Biochemist: This site on the TnsA endonuclease N-terminal domain-containing protein from Eubacteriales mixes nonpolar strand residues with charges of both signs. How does a nanobody cover the greasy parts without burying a charge unpaired?

The target sequence is: MEKANLKAREYRFFSQKNQKMICLHSEQALAYARYLEDRLWVAAYEACVPLELTDQIDPWGIRPLYFKTAWVSDFHLVYTDGKQAVRELVRLEDLKKQAIIERLELSRRYWMGVAFSHPVEWKVEVVDYKKSL

The starting nanobody is: EVQLQASGGGLVQPGGSLRLSCAASGITSSIVGMSWYRQAPGKQREVVATIWINGDTYYQDSVEGRFTISRDMAKNTVYLQMNSLKPEDTAVYFCNALDFSRGAHEYWGQGTQVTVSS

Computed backbone of the complex, before any changes:
């Protein structure tokens, strides 16, 4: 989960599942997208998904500035049976950082509570900075 | 704006066939799949079949082997061929498009009635 206007290196490739060029902003995101392309039951996905925060999200335990920040989730995907999931990528070294824990909790509250009319499976994916998935 | 126009419903005897059509306009590159749903009286709306943008298909168990979803890319039209119809297939059928821009957003067509009765 990243800031929406983060200036970062761009990686582009043609997605067979989405039938279009997609743009990714880290090696970890590129590796995860390639992993998704190989999953038989993943039908389609979007990367860098903008969050539309509202006052209805419970702010407890999350720093107030985060509700005034434009965020993107890493991946939103749909399975071949139509069920949906969100995946937030995090490096192993970042798991203990309070700022990252609060970003992940904001994402979880958004996707589970206020953003959808139906359930979305939300999970964190721990990715190795130096390893292709 | 994505707009969906469903047609092809009607009254048919058990064992008969119908072909539903869903003409789409305003399609964008963020549309990743189109589906048929149905809703019988007193029941929840349920997915019947889906065609994904890469060509993969999905069917509900109760219709697999009897129903076929297909598309005409040039006409932006999705079809549901319904064969060997049964009274339990009686429902209002809805066309749906899934837009993966800015999370997930669904577009719905008007329902078309399918009635299977002797």
């Amino acid at each position: 989960m990243e800031k929406a206007n983060l200036k970062a290196r761009e990686y582009r490739f043609f997605s067979q599942k989405n039938q279009k060029m997609i743009c990714l902003h880290s090696e970890q995101a590129l590796a995860y997208a390639r992993y998704l392309e190989d999953r038989l039951w993943v039908a389609a996905y979007e990367a860098c998904v903008p969050l539309e925060l509202t006052d209805q999200i419970d702010p407890w335990g999350i720093r107030p500035l985060y509700f005034k920040t434009a965020w993107v989730s890493d991946f939103h995907l749909v399975y071949t049976d139509g069920k949906q999931a969100v995946r937030e990528l995090v490096r192993l070294e970042d798991l203990k950082k309070q700022a990252i824990i609060e970003r992940l909790e904001l994402s979880r509250r958004y996707w589970m509570g206020v953003a959808f009319s139906h359930p979305v499976e939300w999970k964190v994916e721990v990715v190795d900075y130096k390893k292709s998935l | 704006e994505v707009q969906l126009q469903a047609s092809g419903g009607g009254l048919v005897q058990p064992g008969g066939s119908l072909r539903l059509s869903c003409a789409a306009s305003g399609i964008t590159s963020s549309i990743v799949g189109m589906s048929w749903y149905r809703q019988a009286p007193g029941k929840q709306r349920e997915v019947v079949a889906t065609i994904w943008i890469n060509g993969d298909t999905y069917y509900q168990d109760s219709v697999e082997g009897r129903f076929t979803i297909s598309r005409d890319m040039a006409k932006n039209t999705v079809y549901l061929q319904m064969n060997s119809l049964k009274p339990e297939d009686t429902a209002v059928y809805f066309c749906n498009a899934l837009d993966f821009s800015r999370g997930a957003h669904e577009y719905w067509g008007q329902g078309t009635q399918v009635t299977v009765s002797s």

Structural biologist: All structures and binding effects here are computed, not measured. Numbering runs sequentially along each chain, without an antibody scheme. Initially, the binder's CDR2 sets Trp52 against target Ala43, Val78, Thr80 and Gly82, while its CDR3 lays Leu98 and Phe100 on the strands.

Biochemist: The first round puts valine in place of CDR2 Ile53, which touches target Asn18 and Gln19, and leucine in place of CDR3 Ala104, which touches target Phe116. Does that damage binding?

Structural biologist: It doesn't; predicted binding improves, and this becomes the parent, the design to build on and beat. Val53 keeps both partners, Leu104 moves to target His76 and Gln84, and the binder's Gly103 backbone hydrogen-bonds to target Glu46. CDR3 may sit better, though neither substitution is isolated.

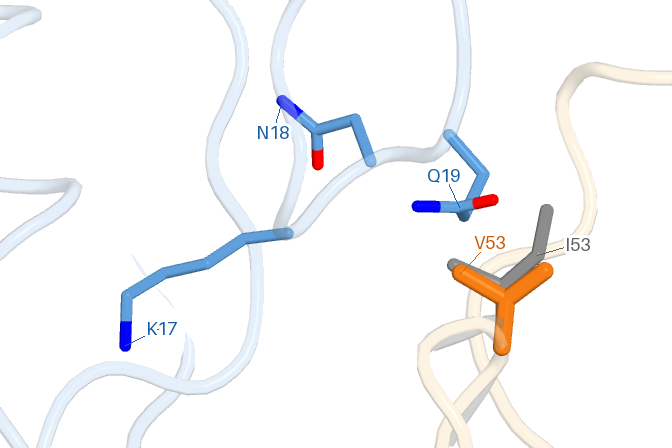
Valine in place of Ile53 near target Lys17, Asn18 and Gln19, with the old side chain gray, the new orange and the target blue. Each close-up shows one of several predicted models, with close polar atoms joined by dashes; only those that persist from model to model count as bonds in the text.

Biochemist: How would you categorise arginine in place of CDR3 Ser101, which grazes target Glu46?

Structural biologist: Strongly affinity-reducing, by prediction. Arg101 finds no lasting partner despite the nearby acid, and the contacts don't explain so large a loss.

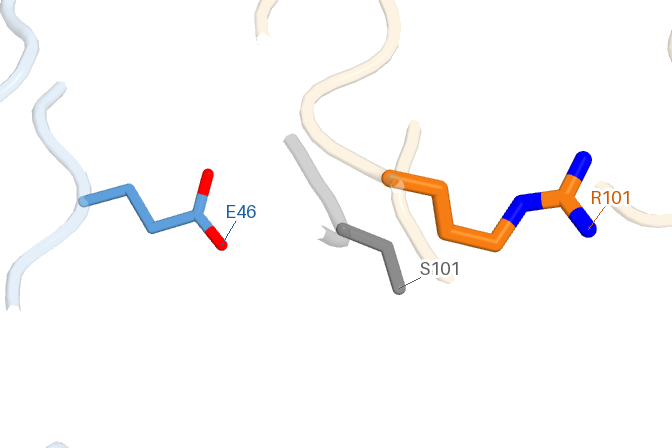
Arginine in place of Ser101, near target Glu46.

Biochemist: Take glycine in place of CDR1 Ser30, which brushes target Lys20, with lysine in place of CDR3 Arg102, which touches target Pro50 and makes a backbone hydrogen bond to Glu46. Is association disrupted?

Structural biologist: Yes, severely in the model. No reliable binding arrangement emerges. Glycine might loosen CDR1, but the two effects can't be separated.

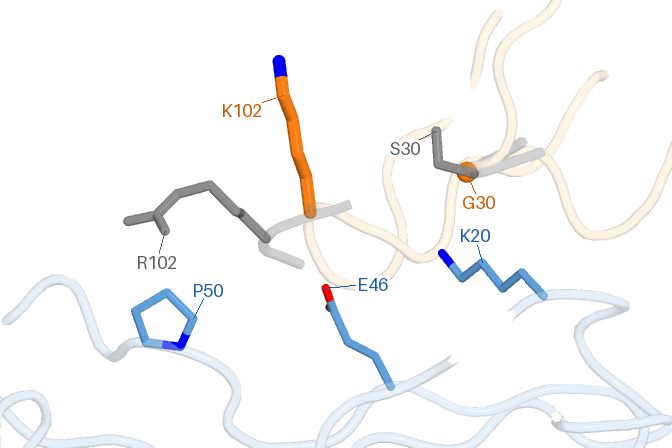
Lysine in place of Arg102 and glycine in place of Ser30, overlaid on the parent's pose near target Lys20, Glu46 and Pro50.

Biochemist: What happens to affinity with glutamate in place of CDR1 Val32, aspartate in place of CDR2 Asn54 and tyrosine in place of Ser101? The originals touch target Ala44, Lys17 and, faintly, Glu46, respectively.

Structural biologist: Predicted affinity falls sharply, and the nanobody's placement becomes uncertain. Burying a carboxylate against Ala44 could be costly, but any of the three may contribute.

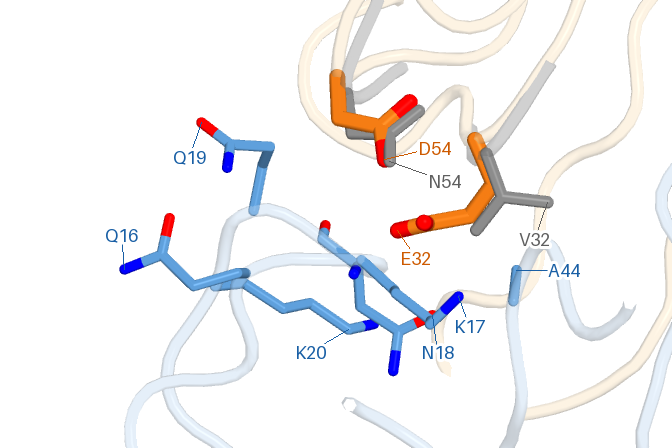
Glutamate in place of Val32 and aspartate in place of Asn54, overlaid on the parent's pose near target Lys17 and Ala44.

Biochemist: Does threonine in place of CDR3 Glu106, which hydrogen-bonds to target His118, damage binding?

Structural biologist: It does; modelled binding suffers. Thr106 holds no stable contact, perhaps because it cannot reach the histidine.

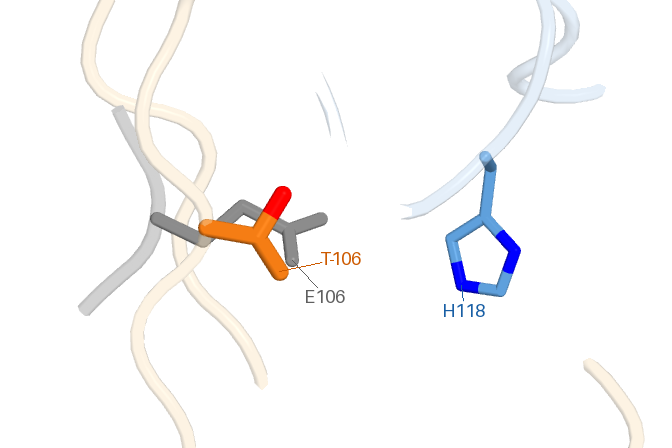
Threonine in place of Glu106, near target His118.

Biochemist: Categorise leucine in place of Asn54, which rests against target Lys17.

Structural biologist: Strongly affinity-reducing in the prediction, with no dependable docking. Leucine is similar in size, so this target loop may prefer a polar amide.

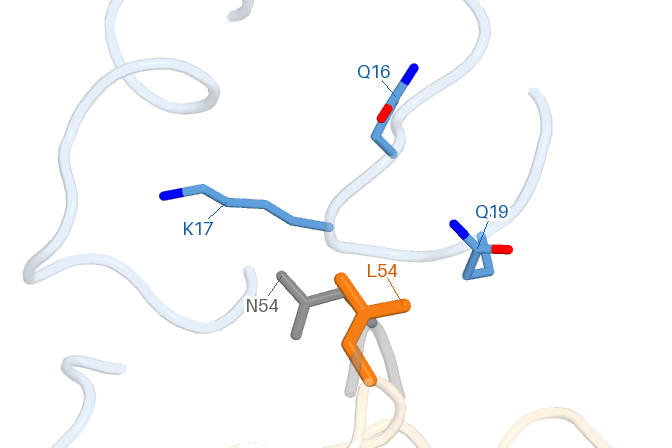
Leucine in place of Asn54, near target Gln16, Lys17 and Gln19.

Biochemist: Binder Phe100 lies against target Ala44, Tyr45, Glu46, His76 and Leu77. Does histidine in its place disrupt association?

Structural biologist: No, predicted association is promoted, making this the parent. His100 touches Tyr45, Glu46, His76 and Val78, and hydrogen-bonds to His76. Binder Arg102 gains a salt bridge to target Glu52; Leu104 trades target His76 for Val78, which binder Leu98 releases. A ring that can hydrogen-bond plausibly suits this partly polar patch.

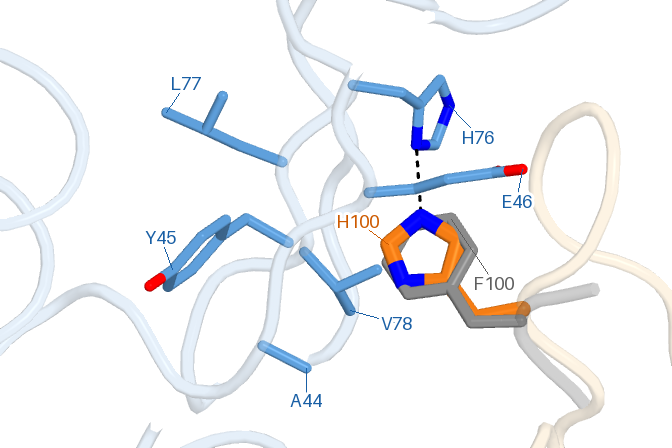
Histidine in place of Phe100, near target Tyr45, Glu46, His76 and Val78.

Biochemist: What does valine in place of Leu104, now against target Val78 and Gln84, do to affinity?

Structural biologist: It lowers computed affinity greatly. Val104 touches target His76, Gln84 and Phe116, and binder Leu98 regains Val78, but Arg102 loses target Glu46, Pro50 and Glu52. The shorter, beta-branched side chain may shift the whole loop.

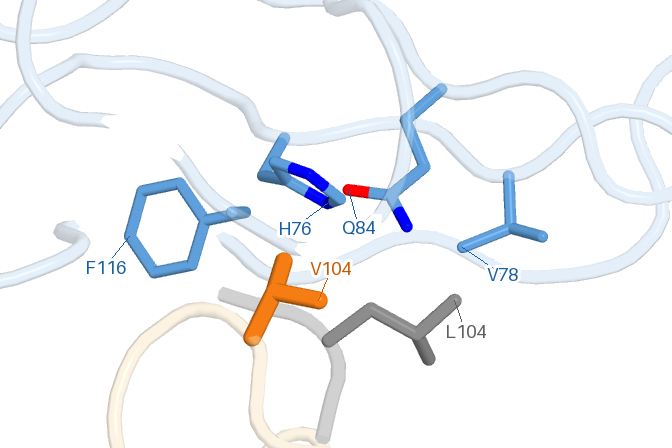
Valine in place of Leu104, near target His76, Val78, Gln84 and Phe116.

Biochemist: Consider aspartate in place of Ser30, leucine in place of CDR3 Asp99 and arginine in place of Ser101. The serines skim target Lys20 and Glu46; Asp99 has no regular partner. Is binding damaged?

Structural biologist: It isn't; predicted binding improves, and all three enter the parent. Asp30 forms a salt bridge with Lys20, Leu99 stays unengaged, and Arg101 only grazes Glu46. Binder Asn54 gains target Gln19, Leu98 regains Val78, and His100 hydrogen-bonds to Glu46 while leaving Tyr45. Binder Val32 leaves Ala44, and Trp52 loses its hydrogen bond to the Thr80 backbone. The new charge pair may explain the gain, but isn't isolated. Arg101, harmful alone earlier, is accommodated in this setting.

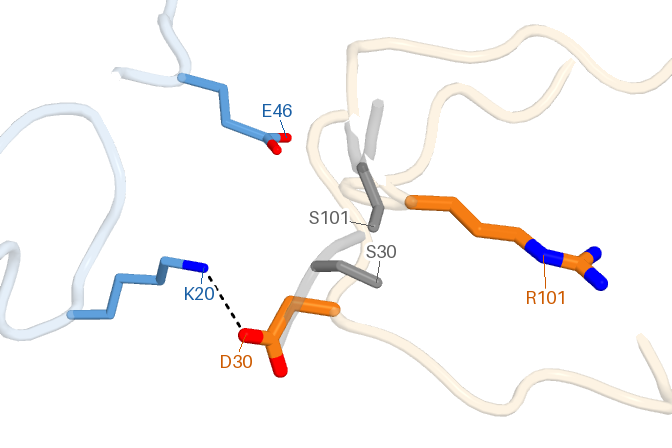
Aspartate in place of Ser30 and arginine in place of Ser101, near target Lys20 and Glu46.

Biochemist: How would you class serine in place of Arg102, which touches target Pro50 and pairs with Glu52?

Structural biologist: About affinity-neutral, as modelled, so the parent stays. Ser102 keeps Pro50 without the salt bridge, suggesting that bridge adds little.

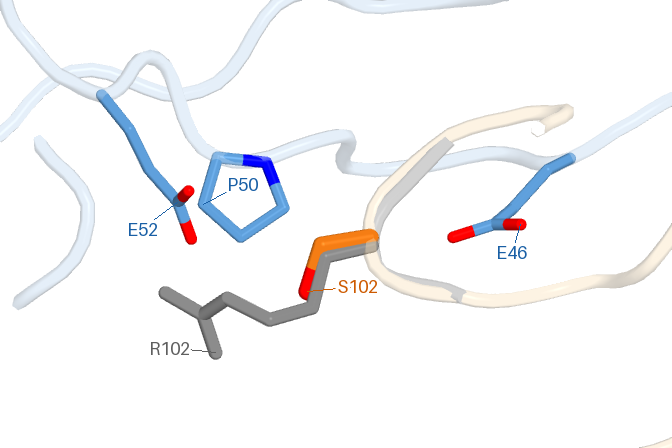
Serine in place of Arg102, near target Glu46, Pro50 and Glu52.

Biochemist: Does tyrosine in place of Glu106, now just brushing target Gln84, disrupt association?

Structural biologist: No, predicted association is essentially unaffected, and the parent stands. Tyr106 meets target Gln84 and His118 and hydrogen-bonds to the Gly82 backbone, while binder Leu104 adds contacts with Glu46 and Gln84. Extra contacts need not bring a gain.

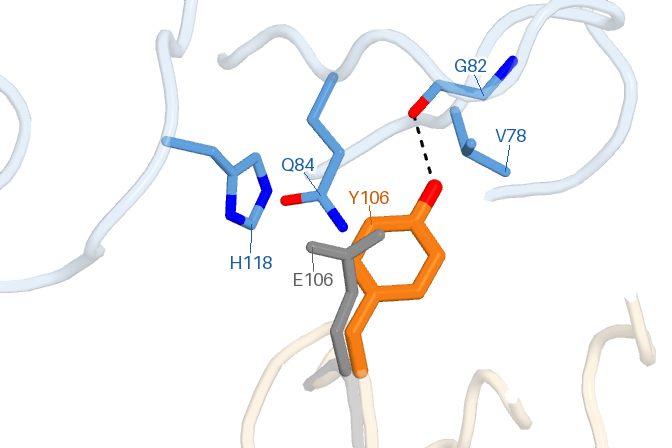
Tyrosine in place of Glu106, near target Gly82, Gln84 and His118.

Biochemist: Tell me how affinity responds to threonine in place of His100, lysine in place of Arg102 and lysine in place of Gly103. His100 and Gly103 hydrogen-bond to target Glu46; Arg102 meets Pro50 and Glu52.

Structural biologist: Expected affinity drops steeply. Thr100 keeps Glu46, Lys102 keeps only Pro50, and Lys103 exchanges Glu46 for target Tyr110, Trp111 and Phe116. Binder Asp30 loses its salt bridge. Replacing glycine may reposition the loop, though the blame could be shared.

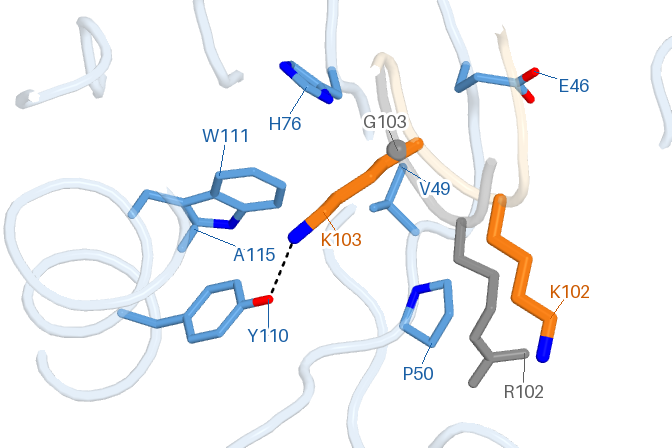
Lysines in place of Gly103 and Arg102, near target Glu46, Pro50, Tyr110 and Trp111.

Biochemist: Is binding damaged by tryptophan in place of Asn54, which touches target Lys17 and Gln19, plus lysine in place of Arg102, the partner of Pro50 and Glu52?

Structural biologist: It is; predicted binding suffers badly, leaving no trustworthy pose. An indole may crowd that target loop, consistent with leucine's poor showing there.

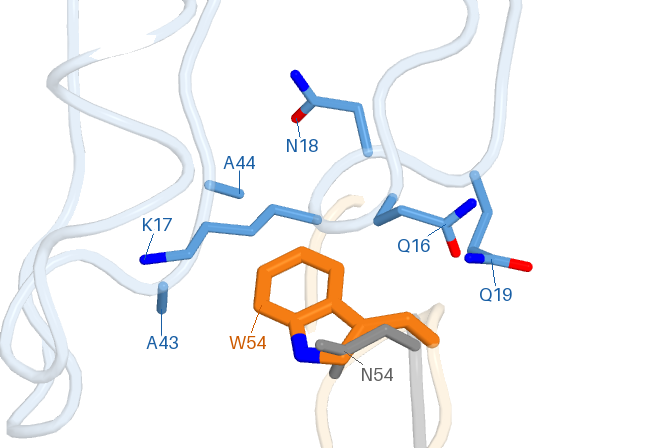
Tryptophan in place of Asn54, overlaid on the parent's pose near target Lys17 and Gln19.

Biochemist: Categorise that same lysine in place of Arg102, paired with aspartate in place of Glu106, which skims target Gln84.

Structural biologist: Roughly affinity-neutral by computation, so neither is kept. Lys102 retains target Pro50 and the Glu52 bridge, and Asp106 hydrogen-bonds to target His118. The earlier losses involving Lys102 therefore probably owe more to its companions.

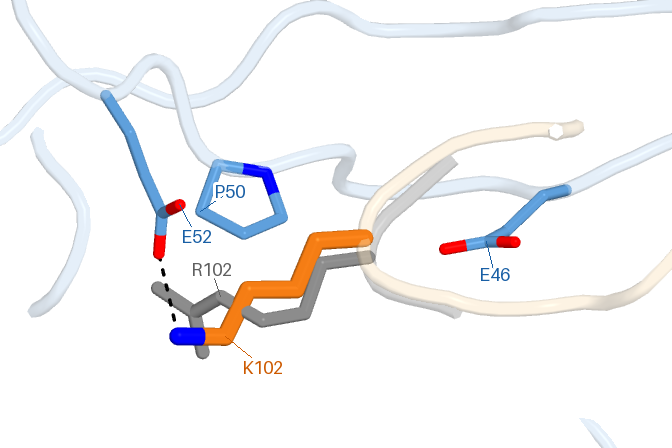
Lysine in place of Arg102, near target Glu46, Pro50 and Glu52.

Biochemist: Do lysines in place of His100 and Gly103, both hydrogen-bonded to target Glu46, disrupt association?

Structural biologist: Yes, modelled association is heavily disrupted, with no credible placement. Positive charge apparently cannot replace the hydrogen-bonding geometry around that acid.

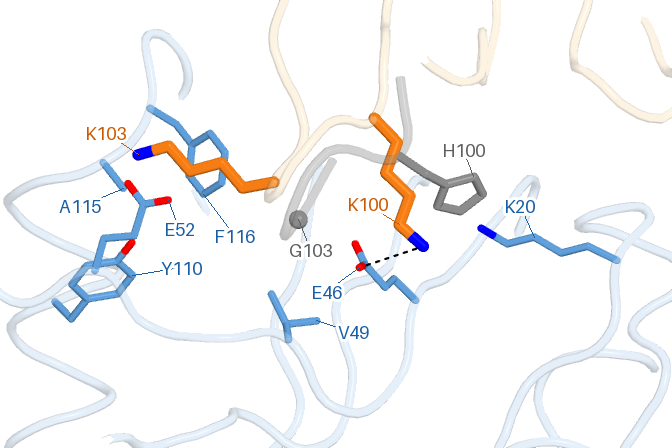
Lysines in place of His100 and Gly103, near target Lys20, Glu46 and Phe116.

Biochemist: What about affinity with asparagine in place of Asp30, phenylalanine in place of Trp52 and glycine in place of Arg102? On the target, Asp30 pairs with Lys20, Trp52 covers Ala43, Val78 and Thr80, and Arg102 meets Pro50 and Glu52.

Structural biologist: Predicted affinity is far lower, and the pose is unresolved. A lost charge, a smaller ring and a floppier loop could each contribute.

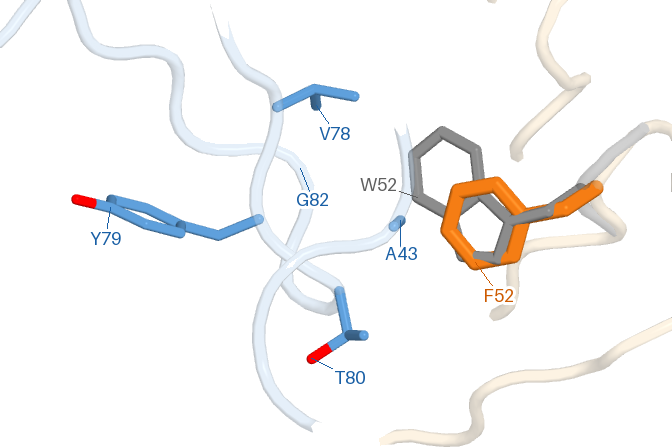
Phenylalanine in place of Trp52, near target Ala43, Val78 and Thr80.

Biochemist: Does leucine in place of Gly103, whose backbone bonds to target Glu46, damage binding?

Structural biologist: It does; computed binding suffers. Leu103 loses that bond and leans on target His76, Trp111 and Phe116. Binder Trp52 regains its Thr80 hydrogen bond, and His100 reaches target Asn18 and Lys20. Glycine probably allows a close backbone approach that added packing cannot repay.

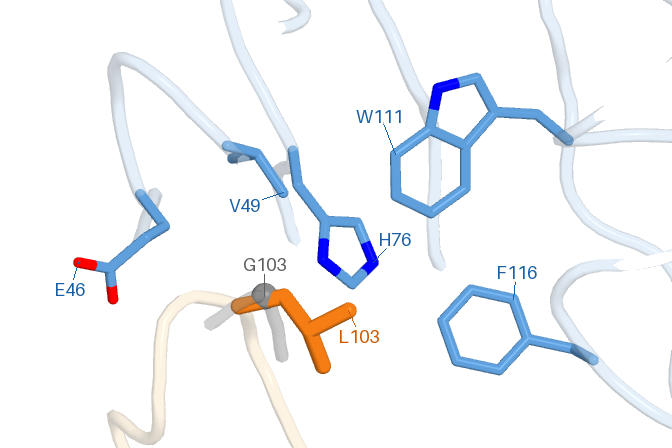
Leucine in place of Gly103, near target Glu46, His76, Trp111 and Phe116.

Biochemist: Which design is best overall?

Structural biologist: The parent from round nine, carrying Asp30, Val53, Leu99, His100, Arg101 and Leu104. It is predicted to bind far better than the start, with a confidently modelled interface.

Its sequence is: EVQLQASGGGLVQPGGSLRLSCAASGITSDIVGMSWYRQAPGKQREVVATIWVNGDTYYQDSVEGRFTISRDMAKNTVYLQMNSLKPEDTAVYFCNALLHRRGLHEYWGQGTQVTVSS

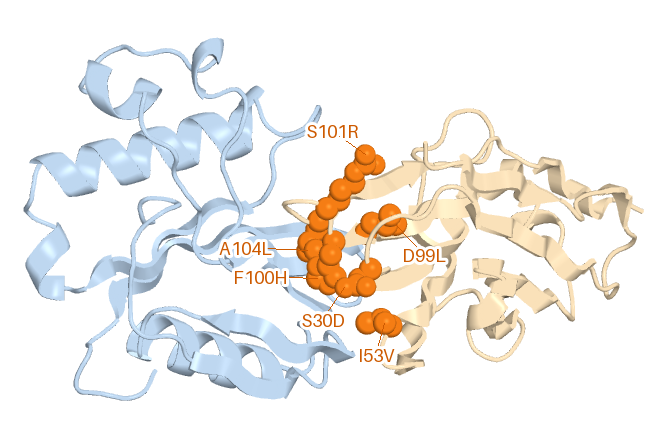
The final complex, with the target pale blue, the binder pale orange and side chains differing from the start as orange spheres.

Biochemist: So what does this target want from a binder?

Structural biologist: The predictions favor nonpolar cover for target Val78 from binder Trp52, Leu98 and Leu104, and hydrogen bonds to target Glu46 from His100 and the Gly103 backbone. Around these, binder Val53 and Asn54 fit target residues 17 to 19, Tyr58 rests on target Thr80 and Asp81, and an acid at binder position 30 pairs with target Lys20. Binder positions 102 and 106 are more forgiving, although threonine at 106 fares worse. The predictions argue against hydrophobic replacements for Asn54, bulky side chains at 103, and shortening Leu104 to valine.